Scientist: An aromatic ring, that of a strand phenylalanine, sits at the heart of this site on the flagellar assembly factor FliW.

The target sequence is: MALAHAIDPVADAPVTTTVLFPAGLVGFPRWRRFQVVEDPETPEFALLQCLDEPSVSLLVAAVEPLVPSYLDHLGPGDQAALAALGVGARPDIDLYCTLTVHESSEVTANLAGPLVIDREAGCGTQVVLTDSTWPVRYPLGTVTE

The starting minibinder is: MSIEDLSVSEIIEIAFKLFLKYFLFNPKNEITEETFDKAIEKYKKFMNKTVELLEKAIKEAEEKLKKTGNPKYKKMIEVLKEALKEAKQ

Predicted structure:
Amino acid sequence: MALAHAIDPVADAPVTTTVLFPAGLVGFPRWRRFQVVEDPETPEFALLQCLDEPSVSLLVAAVEPLVPSYLDHLGPGDQAALAALGVGARPDIDLYCTLTVHESSEVTANLAGPLVIDREAGCGTQVVLTDSTWPVRYPLGTVTE
Amino acid sequence: MSIEDLSVSEIIEIAFKLFLKYFLFNPKNEITEETFDKAIEKYKKFMNKTVELLEKAIKEAEEKLKKTGNPKYKKMIEVLKEALKEAKQ
């Protein structure tokens, strides 16, 4: 009975793991320890709760379902950088982008600085694209969509 | 489910749902009451469009208050009820 279980918060406890970003995030080298909060009902999304700065929570989305052509439209240097981290080759490597909900009700994805999370190693890194044209504020839509 | 099938309102609901699940299910609670209030304020205007989500969140917090007696759920319920009142205007 899926509906009753979807409402029960005890039965729907989130999956959480701790991931270390040894270099932090771009511009925030001290934001290193994150708890990755997931919900099986929406596996494409996660919340990265910073443990070093508790007021910081980042909504992230899996890049592949969001932009299926993402990896196909990278410059060769960026393709090599992501491949070296296991993206596209190892199933325990997740590729995420951060989502920002702006005061205008617009939602954007940072496709220029994706997050690579190695679930087996418990480590993550933010990769800054250098030879691709994906934007920092890739539009996903507005409230009316 | 594909992300491209989701509206902005659904993305906001997912973000808030994940945040509430972290806070409700994390007994160590690395988020303080102050940071919870700030997080609620961040999403409050967007949640005005999502009466059903607010009603579900209140119900879940009430159940947690009943089971645990933890006063953080009482404060959470108060803030969510204010947001619900605004959403019904």
């Amino acid at each position: 009975m899926a509906l009753a279980h979807a409402i029960d918060p005890v039965a729907d406890a989130p999956v959480t793991t701790t991931v270390l970003f040894p270099a932090g995030l771009v511009g925030f080298p001290r934001w290193r320890r994150f708890q990755v909060v997931e919900d099986p009902e929406t596996p494409e999304f996660a919340l990265l709760q910073c443990l070093d700065e508790p007021s910081v929570s980042l909504l992230v989305a899996a890049v592949e379902p969001l932009v299926p052509s993402y990896l196909d439209h990278l410059g060769p240097g960026d393709q090599a950088a992501l491949a070296a981290l296991g993206v596209g080759a190892r199933p325990d490597i997740d590729l995420y982008c951060t989502l920002t909900v702006h005061e205008s009700s617009e939602v954007t994805a940072n496709l220029a600085g994706p997050l690579v999370i190695d679930r087996e190693a418990g480590c993550g890194t933010q990769v800054v694209l250098t030879d691709s044209t994906w934007p920092v504020r890739y539009p996903l839509g507005t409230v009316t969509e | 489910m594909s992300i491209e099938d989701l509206s902005v309102s659904e993305i906001i609901e997912i973000a808030f749902k994940l945040f509430l699940k972290y806070f409700l299910f994390n007994p160590k609670n690395e988020i303080t009451e102050e940071t919870f209030d700030k997080a609620i304020e961040k999403y409050k205007k967007f949640m005005n469009k999502t009466v059903e989500l607010l009603e579900k969140a209140i119900k879940e917090a009430e159940e947690k208050l009943k089971k645990t007696g933890n006063p953080k759920y009482k404060k959470m319920i108060e803030v969510l009820k204010e947001a619900l009142k605004e959403a019904k205007q």

How do they meet?

Colleague: That ring is the target's Phe45, surrounded by the binder's Ile3, Leu6, Ile11, Ile14 and Leu18. All structures and binding effects here are computed predictions, not laboratory measurements.

Scientist: Each candidate builds on the best so far, the working design. What does K17R/F25A do?

Colleague: It is predicted to be strongly deleterious. In the binder's first helix, Lys17 forms salt bridges with target Asp39 and Glu41, while Phe25 covers target Val10, Ala13 and Pro14. Alanine would shrink that cover, but the candidate has no reliable placement, and this pair cannot apportion blame.

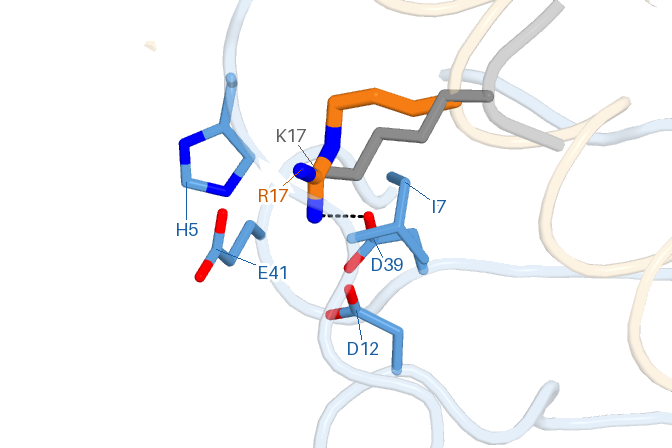
K17R near target Asp39 and Glu41, with the old side chain gray, the new one orange and target residues blue. These views use one predicted model apiece and draw its polar contacts as dashes; the text follows the consensus of the predictions, so the two can differ.

Scientist: And M1E/E30L?

Colleague: That pair is predicted to destabilize the complex greatly. Both are binder loop positions: Met1 grazes target Thr42 and Glu44, and Glu30 has no lasting partner. A glutamate might repel Glu44, though the new arrangement is uncertain.

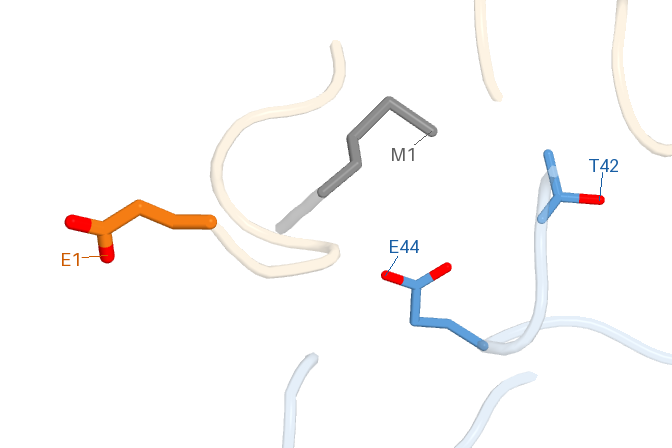
M1E, overlaid on the earlier pose, beside target Thr42 and Glu44.

Scientist: What about adding a hydroxyl with F19Y?

Colleague: The substitution is predicted to be deleterious. Phe19, in the binder's first helix, lightly brushes target Leu47 and Ser57. The hydroxyl may be costly to bury, but no trustworthy geometry emerges to check that.

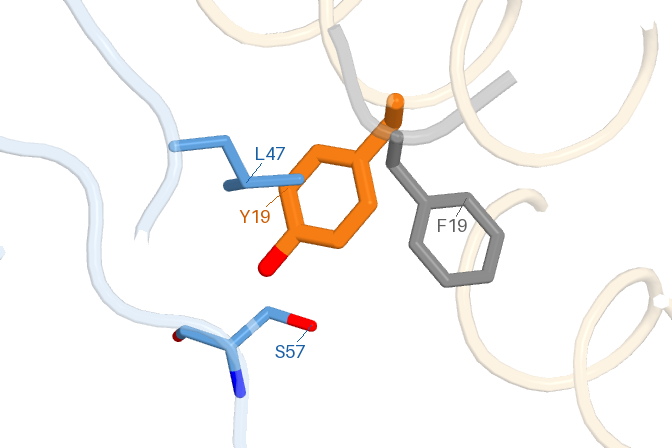
F19Y beside target Leu47 and Ser57.

Scientist: How does I3R/V8L fare?

Colleague: It is predicted to destabilize the complex. The binder's loop residue Ile3 rests against target Glu44, Phe45, Pro65 and Leu66, and its helical Val8 against target Val107 and Gly141 through Val143. Added charge or bulk could disturb this packing, although the new contacts are unresolved.

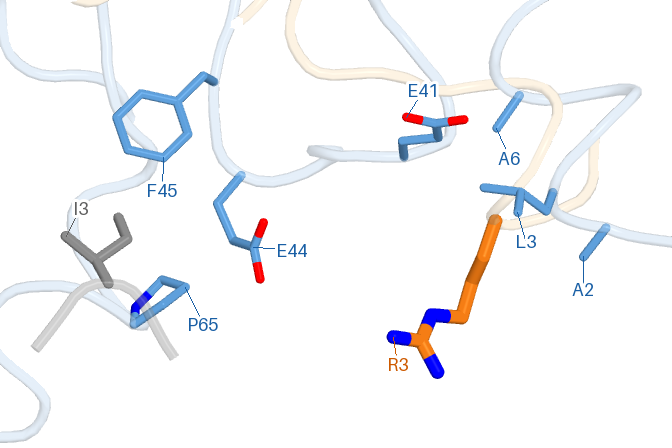
I3R, overlaid on the earlier pose, near target Glu44, Phe45 and Pro65.

Scientist: And K17R alone?

Colleague: It is predicted to be deleterious. Arginine keeps the charge, yet the binder no longer settles convincingly, so lysine's shape may better suit target Asp39 and Glu41. The larger loss with K17R/F25A suggests that removing the binder's Phe25 ring adds harm.

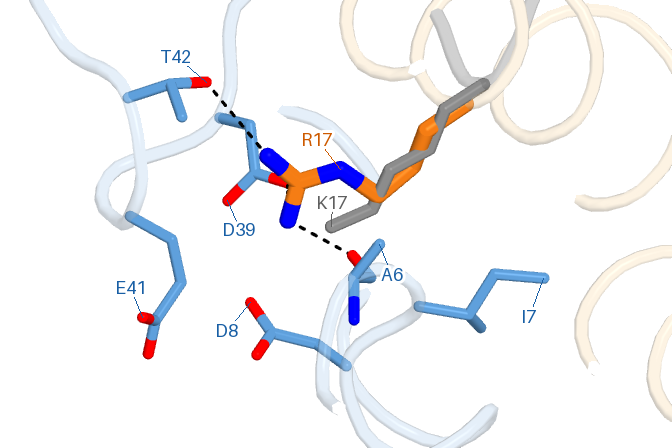
K17R with target Asp39, Glu41 and Thr42.

Scientist: What happens with I14F/F25Y?

Colleague: A large destabilization is predicted. Ile14, in the binder's first helix, lies against target Thr42 and Phe45, where a ring might crowd. Binder Tyr25 would bring a hydroxyl to a nonpolar patch. Without a dependable pose, either explanation is tentative.

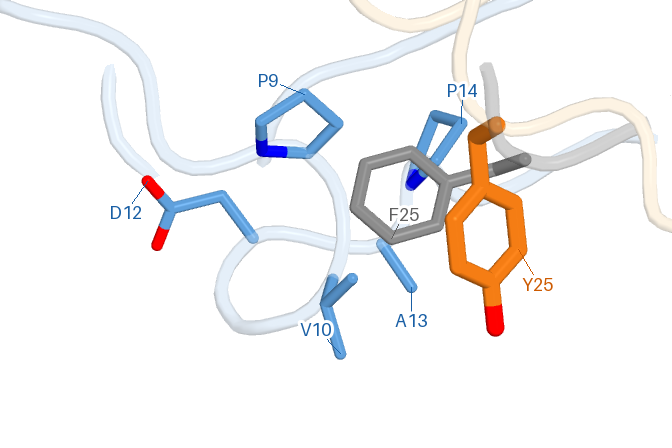
F25Y near target Val10, Ala13 and Pro14.

Scientist: And V8K/I11L?

Colleague: Together they are predicted to be deleterious. Binder Lys8 would put charge near target Val107, while leucine reshapes the first-helix side chain that meets target Phe45. The placement becomes uncertain, and the effects cannot be separated.

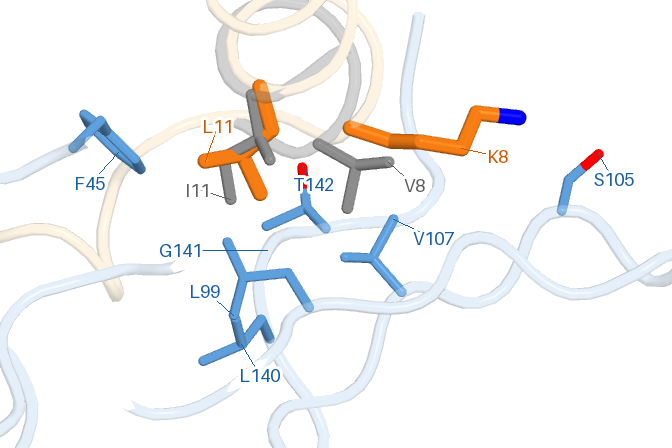
V8K/I11L among target Phe45, Val107 and Leu140.

Scientist: What does K49I/K64E give?

Colleague: It is predicted to destabilize the complex. Neither the binder's loop Lys49 nor its third-helix Lys64 steadily touches FliW, and the candidate docks unreliably. The contacts do not explain this.

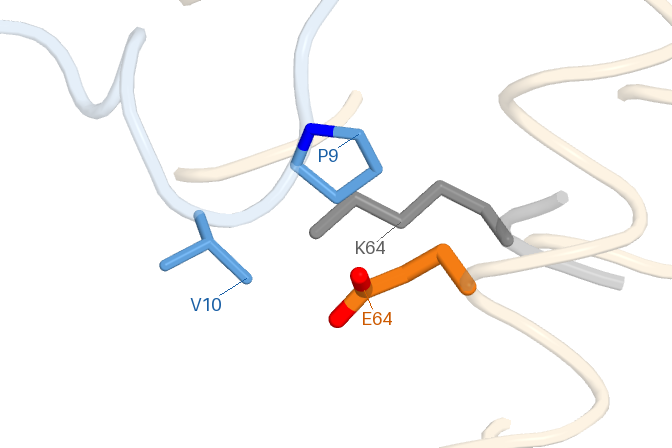
K64E with target Pro9 and Val10.

Scientist: How about V8N?

Colleague: The prediction is strongly deleterious. Polar asparagine plausibly gives up valine's hydrophobic fit against target Val107 and Val143, and no clear binding mode remains.

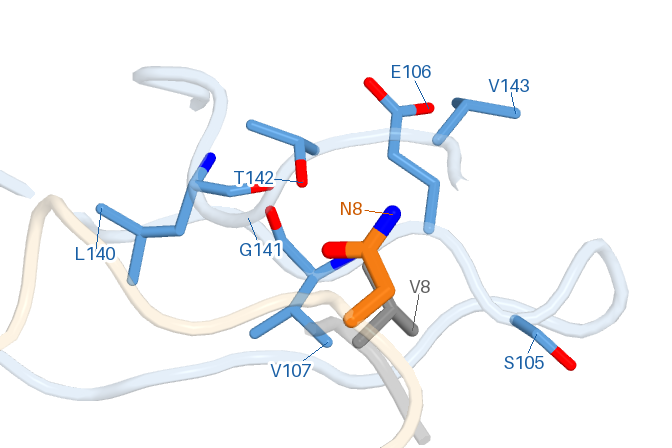
V8N near target Val107, Gly141 and Val143.

Scientist: And K49L?

Colleague: It is predicted to destabilize the complex severely, leaving its geometry undefined. Both candidates with a hydrophobic residue at binder position 49 lose ground, but no direct contact accounts for it.

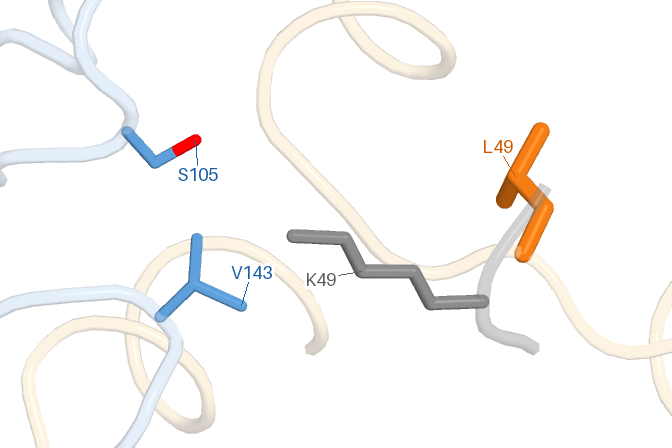
K49L, overlaid on the earlier pose, with target Ser105 and Val143.

Scientist: What about L6N?

Colleague: That is predicted to be highly deleterious. The binder's loop Leu6 leans on target Phe45, and an amide is probably a poor partner for that ring. The candidate cannot be placed with confidence, and the starting sequence remains the working design.

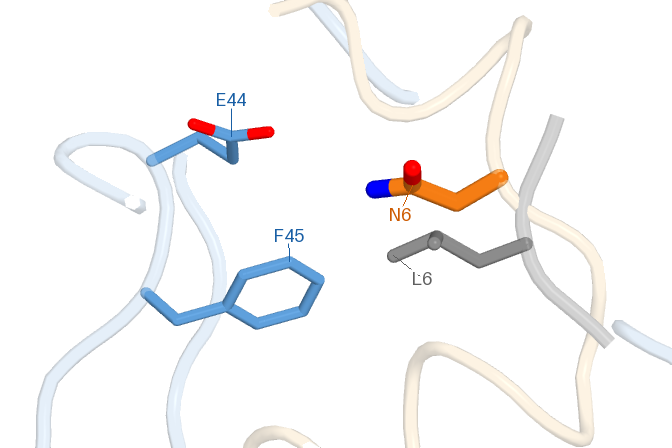
L6N beside target Glu44 and Phe45.

Scientist: How does V8N/T35I fare?

Colleague: It is predicted to be beneficial and becomes the working design. Binder Asn8 keeps contact with target Val107 and Gly141, trades Thr142 and Val143 for Ser105 and Glu106, and hydrogen-bonds to the Val107 backbone. In the binder's second helix, Ile35 reaches target Pro54, whereas threonine has no steady partner.

Elsewhere, binder Leu6 gains a backbone hydrogen bond with target Thr142, and binder Ile12 and Lys21 meet target Val107 and Val10, respectively. Binder Lys45 loses its bond to target Glu103. Since V8N alone is deleterious, Ile35 may secure a pose in which asparagine finds a partner, though T35I alone is untested.

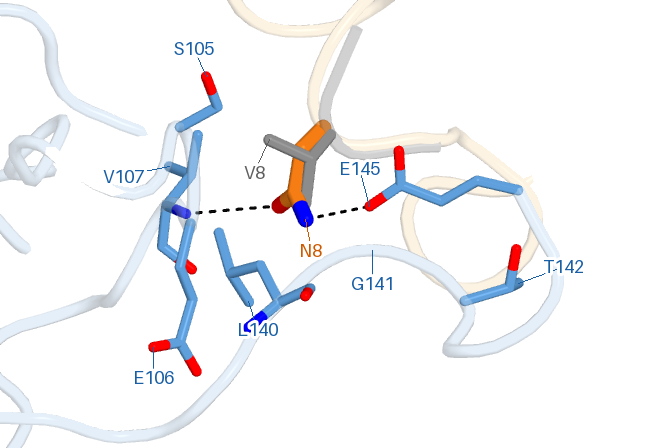
V8N with target Ser105, Glu106 and Val107.

Scientist: And L18F/F46Y?

Colleague: A strongly deleterious effect is predicted. Leu18, in the binder's first helix, nestles among target Glu38, Asp39, Phe45, Ala46 and Leu47, while the binder's loop Phe46 meets target Val101 and Ser105. Either enlargement might overfill its space, but there is no credible pose to inspect.

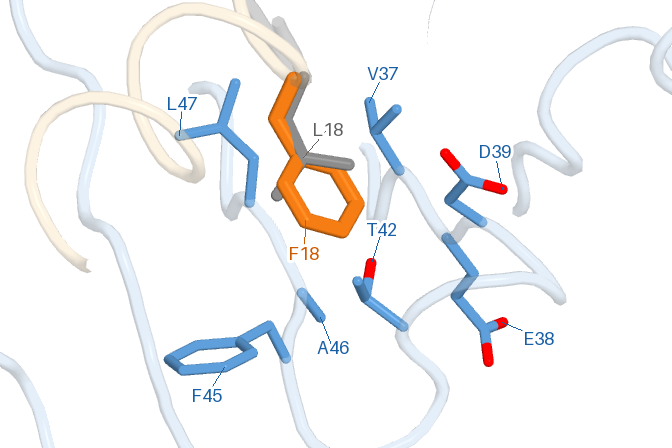
L18F among target Asp39, Phe45 and Leu47.

Scientist: What does E60V do?

Colleague: It is predicted to stabilize the complex and is kept. Glu60, in the binder's third helix, touches target Ala11; valine covers both Val10 and Ala11, and binder Leu53 gains target Pro9. This nonpolar stretch of loop probably prefers valine to a carboxylate.

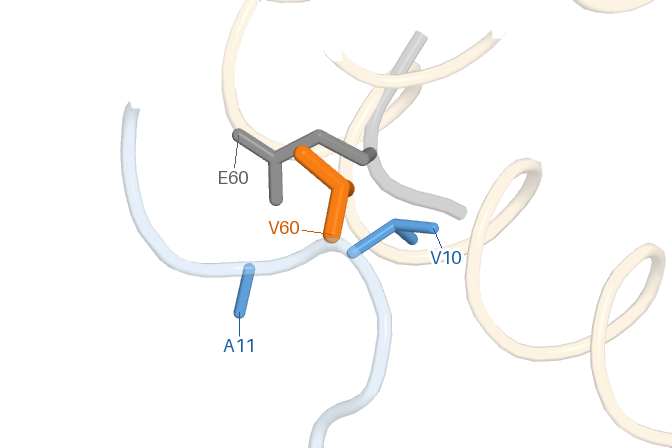
E60V beside target Val10 and Ala11.

Scientist: And E4K/A39Q?

Colleague: The pair is predicted to be beneficial, so both carry forward. In the binder's second helix, Gln39 hydrogen-bonds to the target's Ser55 backbone, which alanine's side chain cannot do, and binder Glu30 gains target Pro54. Binder loop position 4 only skims target Thr142, and as lysine also Leu66. The new bond is a plausible cause, but neither substitution is isolated.

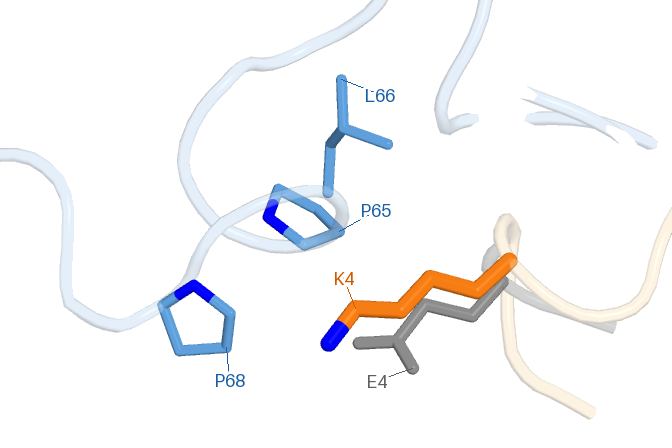
E4K near target Pro65, Leu66 and Pro68.

Scientist: What about S9G?

Colleague: It is predicted to destabilize the complex. Neither residue holds on to FliW, though binder Ile31 loses target Pro54. Glycine may loosen the first helix, an indirect effect.

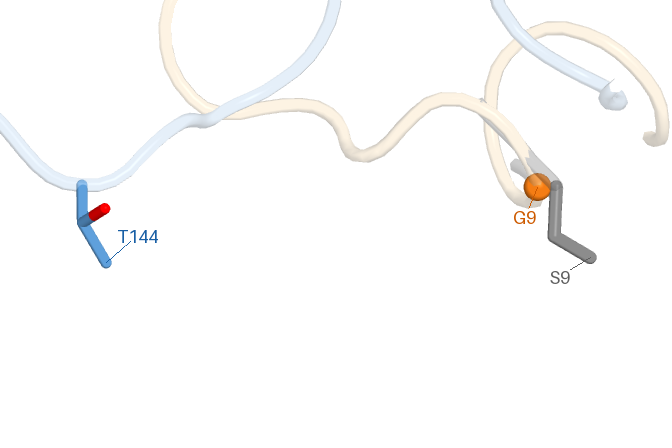
S9G with target Thr144.

Scientist: How does K56S fare?

Colleague: It is predicted to be deleterious. The binder's third-helix Lys56 lies on target Pro9; serine instead meets Ala6 and hydrogen-bonds to the Ile7 backbone. Binder Leu20 and Leu24 gain target Ile7, and binder Lys17 pairs with target Glu41. However, binder Leu20 and Lys21 lose target Val10, and binder Phe25 loses target Ala11. That lost packing seems to outweigh the gains.

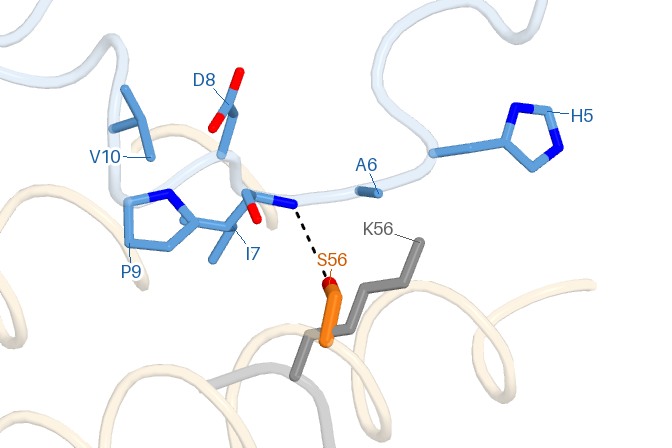
K56S near target Ala6, Ile7 and Pro9.

Scientist: Which design is best overall?

Colleague: The one carrying E4K/V8N/T35I/A39Q/E60V, which is predicted to stabilize the complex greatly relative to the start, with a confidently modelled interface.

Its sequence is: MSIKDLSNSEIIEIAFKLFLKYFLFNPKNEITEEIFDKQIEKYKKFMNKTVELLEKAIKVAEEKLKKTGNPKYKKMIEVLKEALKEAKQ

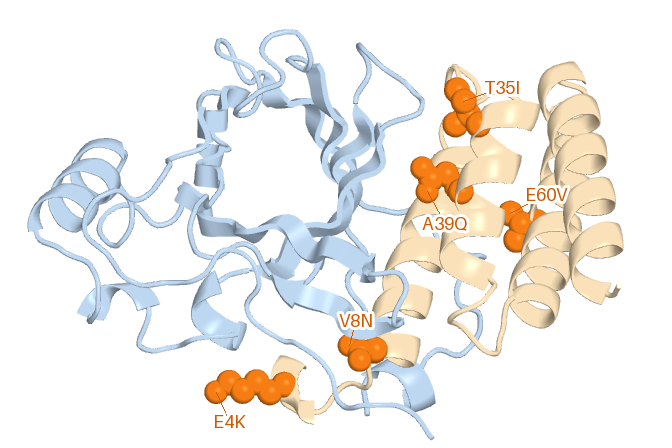
The whole final complex, with the target pale blue, the binder pale orange and side chains that differ from the start as orange spheres.

Scientist: So what does FliW want from a binder?

Colleague: The predictions favor aliphatic side chains at binder positions 3, 6, 11, 14 and 18 around target Phe45. Alongside them, binder Lys17 and Lys21 pair with target Asp39, and binder Tyr22 hydrogen-bonds to target Gln35. The target's Pro9 to Pro14 loop suits nonpolar cover from binder Phe25 and Val60, with Lys56 lying on the first of those prolines.

They also favor hydrophobic binder Ile35 on target Pro54, and amides that reach the target backbone: binder Gln39 to Ser55, and binder Asn8 to Val107, the latter favored only alongside Ile35. They argue against an amide at binder position 6, glycine at 9, arginine at 17, tyrosine at 19, leucine at 49 and serine at 56, and, on paired evidence only, against aromatic rings at 14 or 18.